User: The target is the ribosome-associated translation inhibitor RaiA from a Lentisphaerota bacterium.

Target sequence: MPVEVTVRHLNISDTLQKYAQEKSSKLIEKFPAIEFVKVVLDMDGPFYTVAVSVQGGHGATVESNHKDSDMMAAINAAFDKAEAQLRKNAQRRHEVRP

Starting nanobody, numbered sequentially: QVQLQESGGGLVQAGGSLRLSCAASGNTSSIDLMGWYRQAPGKEREFVAAIRRSGTIYYADSVKGRFTISRDNAKNTVYLQMNSLKPEDTAVYYCASIDQLYWGQGTQVTVSS

The predicted pose of the binder on its target:
């Protein structure tokens, strides 16, 4: 599976790790050009951090991160940011030639 | 499995003090970062204070100098001494094992003017 979820400085349940995996799988489903998704769940002091790295064909990459006092909110926001960038990139690929 | 039980909430006049306690039970050996969040009506839950097993302490800017967090590692209990309370401190206060993402049920703190 082209999804990697890494947990650092946290001891979280399988449910949250599975949630991050599900978000990654849904992203791949929406954007079939994705080759690999990496998610890092970590802490910055008392706050949770989530980084999403998406690799596609031709070296295309999208990276996003978010920090929040709520882990679920941090996951959702990081993926929303990544998805927004992927949509913008996909629209550029459909631009008409000059 | 970790269970967290808050106590010490209540009604207090502005300028007063309260001391909250949070006892952790169950599988507590891996708990490192414990602390407090609060949620006022109509607002998002916000961070208040946290303390590591090592003694490292974090405070939200809004409570620095007024609140003091402390910890008894032998009892797996954290305390929040809240001084100089203001009406804007009114909220449900939640204890948390932050690095394990466990939260208690909350205790109401109401500060009247």
């Amino acid at each position: 599976m082209p999804v990697e979820v890494t947990v650092r400085h946290l001891n979280i349940s399988d449910t949250l790790q599975k949630y991050a995996q599900e978000k990654s799988s849904k992203l791949i489903e929406k954007f079939p050009a994705i080759e690999f998704v990496k998610v890092v769940l970590d802490m910055d002091g008392p706050f949770y951090t989530v980084a999403v790295s998406v690799q596609g064909g031709h070296g295309a990459t999208v990276e996003s991160n978010h920090k929040d006092s709520d882990m679920m909110a941090a996951i959702n926001a990081a993926f929303d940011k990544a998805e927004a960038q992927l949509r913008k990139n996909a629209q550029r690929r459909h631009e008409v030639r000059p | 499995q970790v269970q967290l039980q808050e106590s010490g909430g209540g009604l207090v006049q502005a300028g007063g003090s309260l001391r909250l306690s949070c006892a952790a039970s169950g599988n507590t050996s891996s708990i490192d970062l414990m602390g407090w969040y609060r949620q006022a009506p109509g607002k998002e839950r916000e961070f208040v204070a946290a303390i590591r097993r090592s003694g490292t302490i974090y405070y939200a800017d809004s409570v620095k100098g007024r609140f003091t967090i402390s910890r008894d590692n032998a009892k797996n209990t954290v305390y929040l001494q809240m001084n100089s309370l203001k009406p804007e401190d009114t909220a449900v206060y939640y204890c948390a094992s932050i690095d394990q993402l466990y939260w208690g049920q909350g205790t109401q703190v109401t500060v009247s003017s």

Advisor: Every structure here, and every gain, loss or tie in binding, is computed rather than measured.

User: The first trial is Y58N. Which binds more tightly, this variant or the starting nanobody?

Advisor: The starting nanobody is predicted to, so it remains the parent. Its Y58, in CDR2, rests against the target's loop residues G45 and P46, whereas the variant has no reliable placement. Aromatic rings stack well against proline, and a small, polar asparagine probably cannot cover that surface.

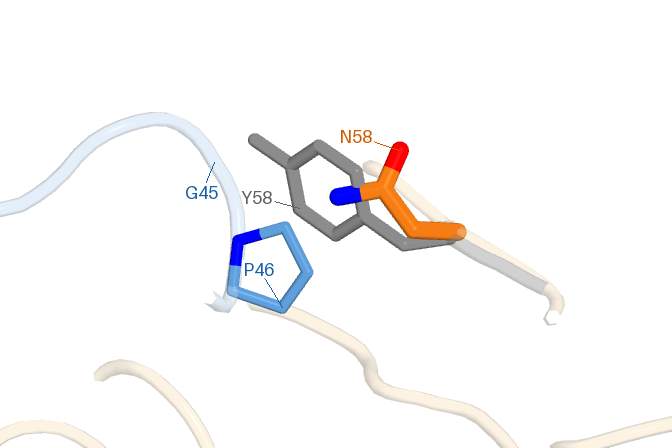
Y58N laid onto the parent's pose near target G45 and P46, with the old side chain gray, the new one orange and target residues blue. These views use one predicted model apiece and draw its polar contacts as dashes; a bond that most other predictions lack is treated as absent in the text.

User: Is D99G+L101G likely to gain or lose affinity?

Advisor: It is predicted to lose affinity. In the parent's CDR3, D99 makes a backbone-to-backbone hydrogen bond with target N11, and L101 touches target Y48 and M71. The variant cannot be docked with confidence. Glycines remove the leucine's hydrophobic surface and may loosen the loop, though their effects cannot be separated.

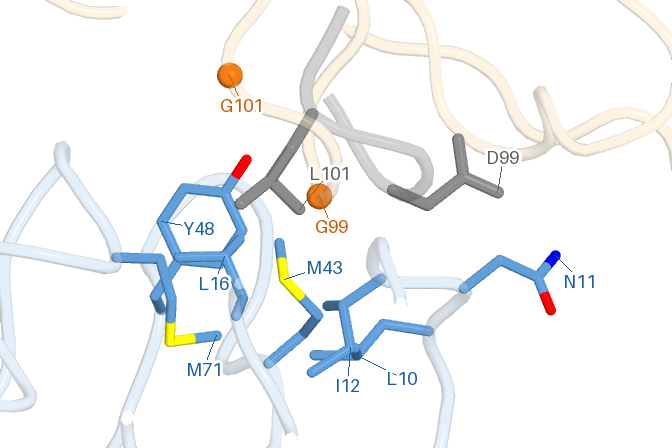
D99G+L101G near target N11, Y48 and M71.

User: Is D99Q+L101Y a better binder than the parent?

Advisor: Yes, far better by prediction, and it becomes the parent. Q99 keeps the backbone bond to target N11. Y101 retains the leucine's contacts with target Y48 and M71, reaches L16 and D70, and hydrogen-bonds to D70 and the M72 backbone. A ring with a polar tip seems suited to this hydrophobic patch and its polar edge, although Q99 may share the credit.

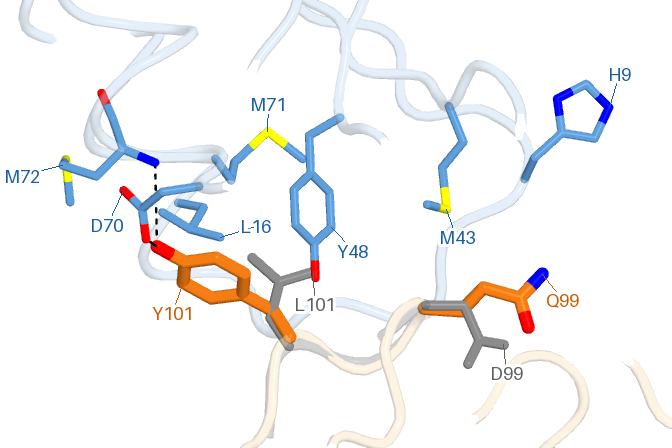
D99Q+L101Y near target L16, Y48, D70, M71 and M72.

User: How does I98Q+Q100A compare with this parent?

Advisor: The parent is predicted to bind much more tightly. Its I98, in CDR3, lies against target Y48 and hydrogen-bonds to it through the backbone, while Q100 only grazes target N11 and I12. No dependable pose emerges for the variant. Making position 98 polar is the likelier problem, but this pair cannot establish that.

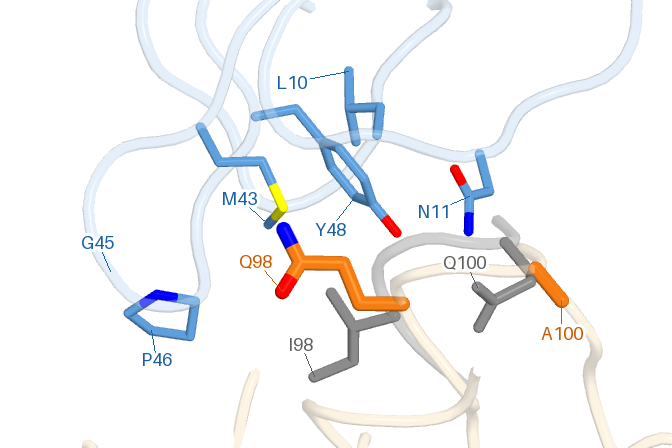
I98Q+Q100A laid onto the parent's pose near target N11, P46 and Y48.

User: Would I98E+Y101A raise or lower affinity?

Advisor: It is expected to lower it sharply, and the variant's position on the target is uncertain. Glutamate puts a charge where I98 meets target Y48. Alanine removes the ring and hydroxyl that engage target L16, Y48, D70, M71 and M72. Either could be costly.

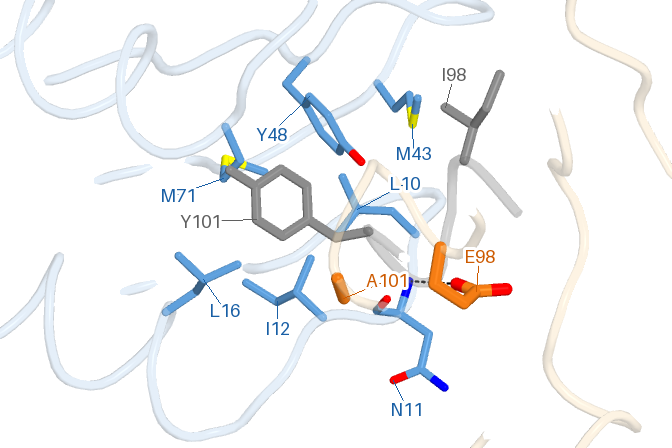
I98E+Y101A near target L16, Y48 and M71.

User: Does L33M+Y58H improve on the parent?

Advisor: No, it is modelled as a poorer binder. In CDR1, M33 adds target G45 to the P46 contact that L33 makes. However, H58 touches only P46, giving up G45, and the binder's framework Y37 loses contact with target S69. The smaller, more polar ring at 58 may cover the loop less well, but methionine could also contribute.

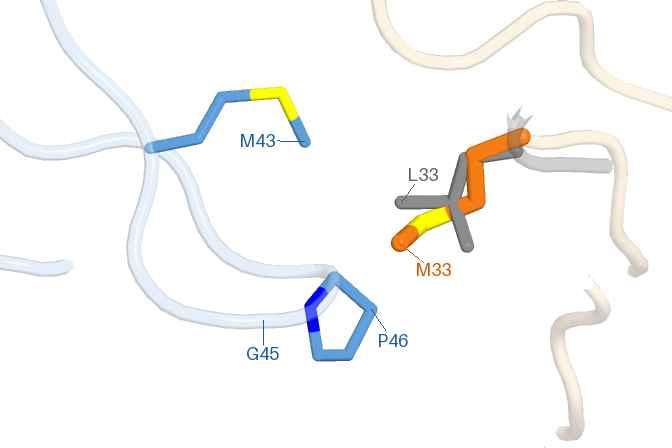
The L33M mutation near target M43, G45 and P46.

User: Which holds the target more tightly, S30W or the parent?

Advisor: Neither; the predictions look equivalent, so the parent stays. S30, in CDR1, only brushes target N11, and the much larger tryptophan does no more. The binder's Y101 loses its hydrogen bond to the target's M72 backbone, with no evident net cost.

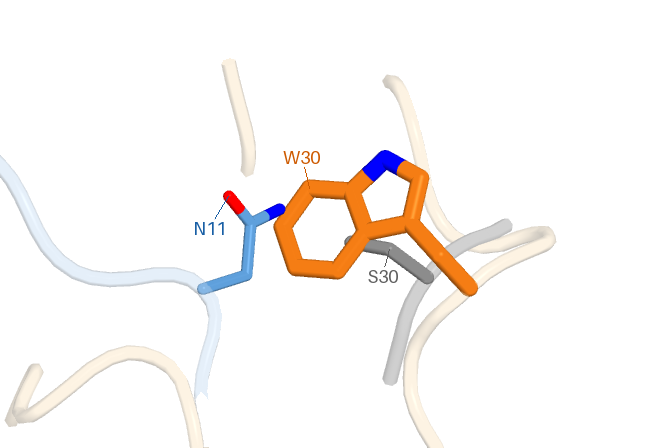
S30W beside target N11.

User: What should Y58W do to affinity?

Advisor: It is predicted to raise it, and this variant becomes the parent. Like tyrosine, W58 lies against target G45 and P46. The binder's A50 and I98 now also touch P46, while Y37 loses its contact with target S69. The broader ring may seat the proline more snugly, which fits the poorer results with asparagine and histidine.

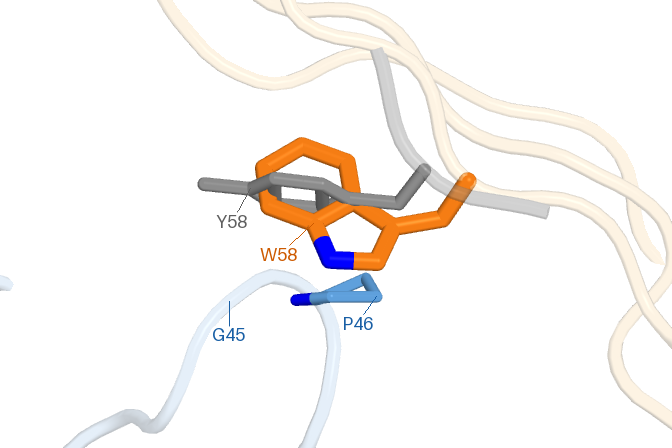
Y58W beside target G45 and P46.

User: Is S30F+Y101D the better binder?

Advisor: No, it is predicted to be far poorer, with no trustworthy pose. S30 has only a marginal contact with target N11, so suspicion falls mainly on position 101. Aspartate removes the ring lying against target L16, Y48 and M71, and would put a negative charge near target D70, the tyrosine's hydrogen-bond partner.

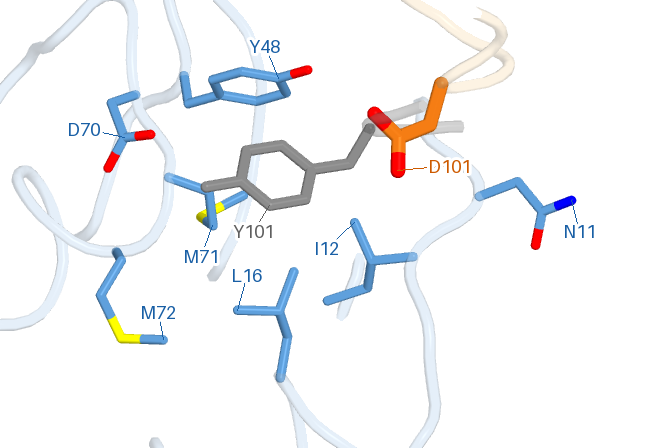
The Y101D mutation near target L16, Y48, D70 and M71.

User: Between I98G and the parent, which binds more tightly?

Advisor: The parent, by a wide computed margin. I98 contacts target P46 and Y48 and bonds to Y48 through its backbone, whereas the glycine variant has no convincing placement. Glycine could still make a backbone bond, so this single mutation suggests that the side chain matters, for hydrophobic contact or for steadying CDR3.

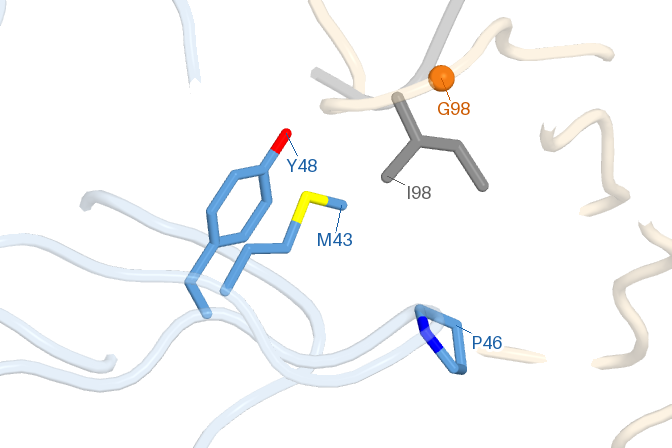
I98G near target M43, P46 and Y48.

User: Now that the parent carries W58, does S30W gain or lose affinity?

Advisor: Neither; predicted affinity holds, and the parent is unchanged. Serine skims target N11, while tryptophan makes no persistent contact with the target. Extra bulk apparently offers little unless it settles against something.

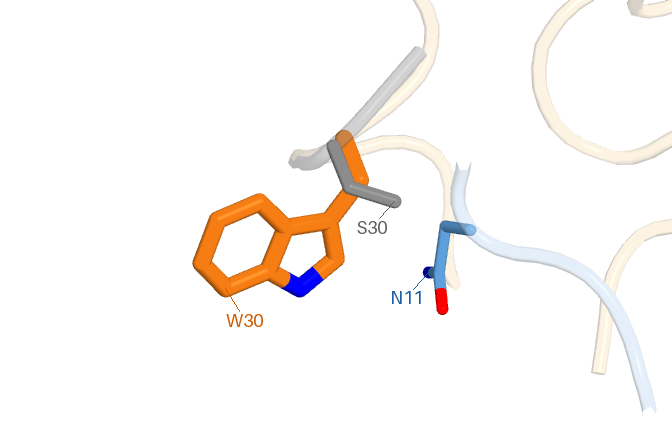
S30W and nearby target N11.

User: Does Q100T+Y101N make a better binder?

Advisor: No, a much poorer one by prediction, and its pose is unresolved. Q100 has only glancing contact with target N11 and I12, while Y101 is extensively engaged. Asparagine can form hydrogen bonds, but it probably lacks the reach and surface to bridge target D70 and the L16, Y48 and M71 patch. Threonine's share is unknown.

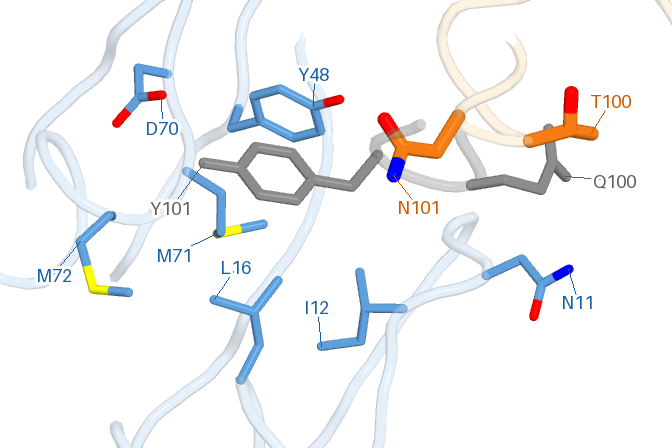
Q100T+Y101N near target N11, I12, L16, Y48, D70 and M71.

User: How does S30N compare with the parent?

Advisor: They are predicted to bind about equally, so the parent stays. Asparagine, like serine, just grazes target N11. A salt bridge between the binder's framework R45 and target D70 disappears, which suggests that this pairing is dispensable.

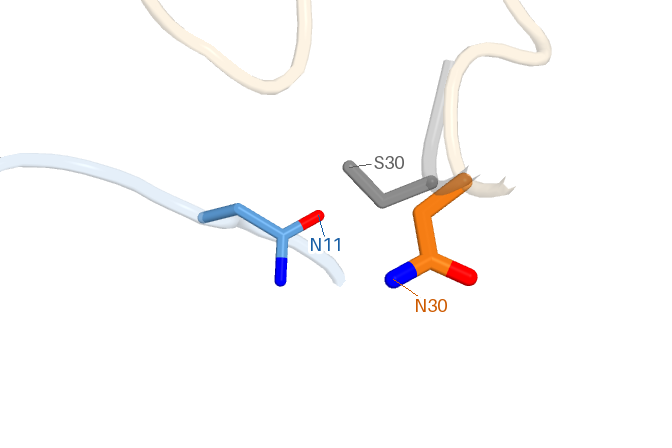
S30N next to target N11.

User: Is affinity likely to rise or fall with S30W+I31L?

Advisor: It is predicted to rise, and both mutations pass into the parent. W30 now rests against target L10 and N11, and the binder's L33 gains contact with target M43, although the R45 salt bridge to target D70 is lost. Neither isoleucine nor leucine at 31 touches the target consistently. Since S30W alone is neutral, L31 may reshape CDR1 so that the tryptophan can settle, but I31L is not tested by itself.

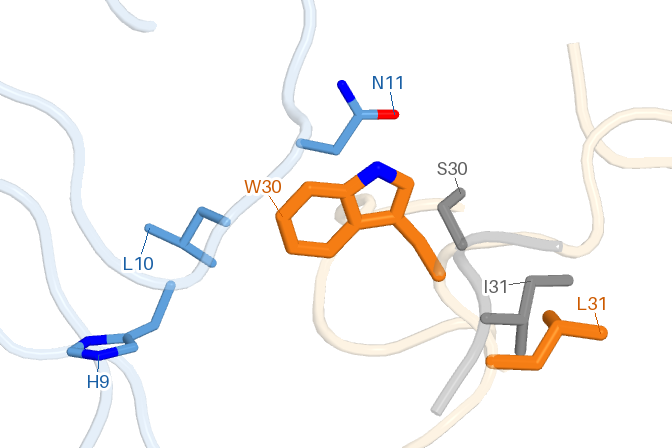
S30W+I31L near target H9, L10 and N11.

User: Is I98V+Y101M an improvement on that parent?

Advisor: No, it is predicted to bind far more weakly. V98 keeps the isoleucine's interactions with target P46 and Y48 and adds M43. M101 keeps target L16, Y48 and M71 and adds I12, but loses the hydrogen bond to D70. Elsewhere, W30 leaves target L10, L33 leaves target M43, and Y37 shifts its hydrogen bond from the target's S69 backbone to that of P46. Hydrophobic contact alone seems insufficient, though neither mutation can be singled out.

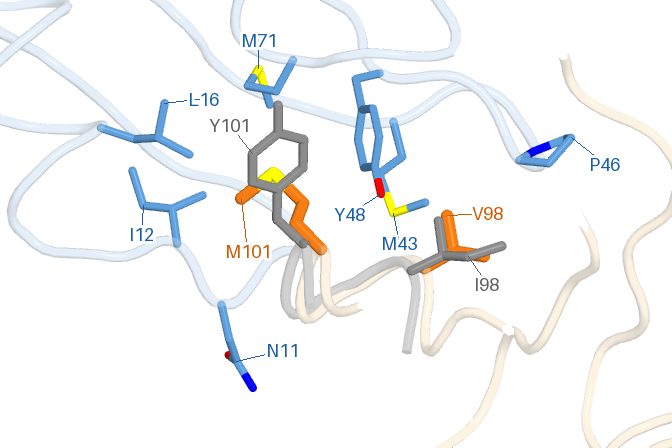
I98V+Y101M near target I12, L16, M43, P46, Y48 and M71.

User: Which is the tighter binder, L33F+Y101D or the parent?

Advisor: The parent, by a large predicted margin; the variant cannot be placed reliably. Phenylalanine may crowd the space where L33 meets target M43 and P46. Aspartate again replaces the tyrosine with a short acid near target D70. Both Y101D variants fare badly, which points toward that mutation without clearing F33.

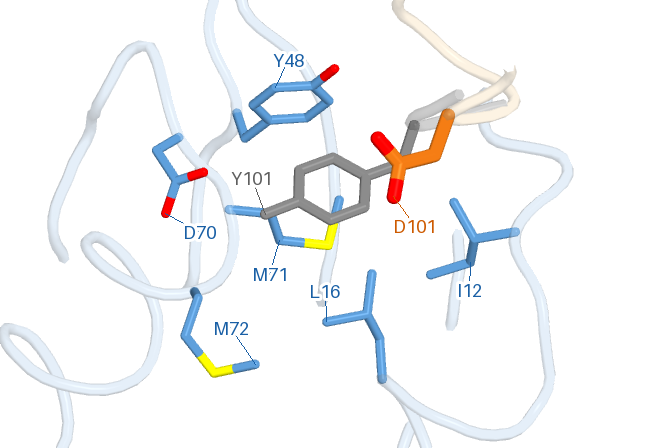
The Y101D mutation laid onto the parent's pose near target L16, Y48, D70 and M71.

User: Should W30Y+I98T gain or lose affinity?

Advisor: It is expected to lose a great deal, and no clear pose emerges. Tyrosine offers a smaller ring than W30 to target L10 and N11. Threonine is branched like I98, but shorter and more polar, probably a poor match for target P46 and Y48. That fits the other results at 98, although Y30 may contribute.

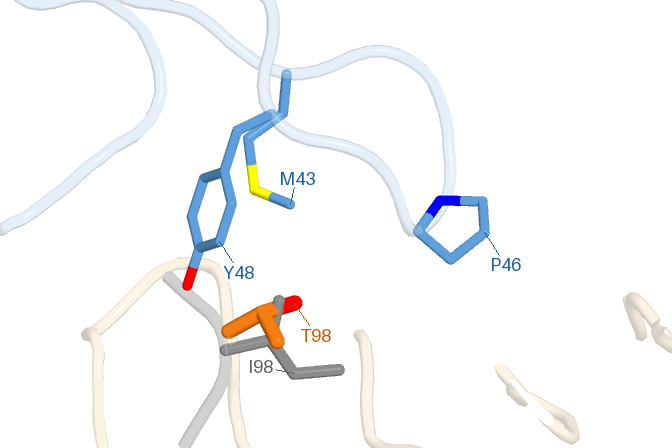
The I98T mutation near target M43, P46 and Y48.

User: Which design is best overall, and what does this target want from a binder?

Advisor: The best carries S30W+I31L+Y58W+D99Q+L101Y. It is predicted to bind far better than the starting nanobody, with a confidently modelled interface.

Final sequence: QVQLQESGGGLVQAGGSLRLSCAASGNTSWLDLMGWYRQAPGKEREFVAAIRRSGTIWYADSVKGRFTISRDNAKNTVYLQMNSLKPEDTAVYYCASIQQYYWGQGTQVTVSS

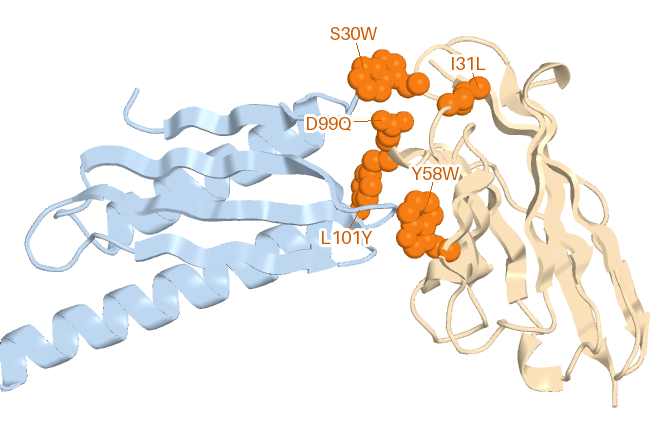
The final complex, with the target pale blue, the binder pale orange and side chains that differ from the start as orange spheres.

The predictions favor a CDR3 built around I98 and Y101. Isoleucine supplies a branched hydrophobic side chain against target P46 and Y48. Tyrosine covers target L16, Y48 and M71 while hydrogen-bonding to D70. Between them, Q99 bonds to the backbones of target H9 and N11.

They also favor enclosing target P46 with a large aromatic ring at binder position 58, best of all tryptophan, alongside the binder's L33, F47 and A50. At the target's L10 and N11, they favor W30 when L31 accompanies it.

They disfavor small or polar replacements at 58 and 98, and short or acidic side chains at 101. Even the hydrophobic pair V98 and M101 fares poorly. Much of this evidence comes from paired mutations, so the preferences are best isolated at 58 and for keeping a side chain at 98.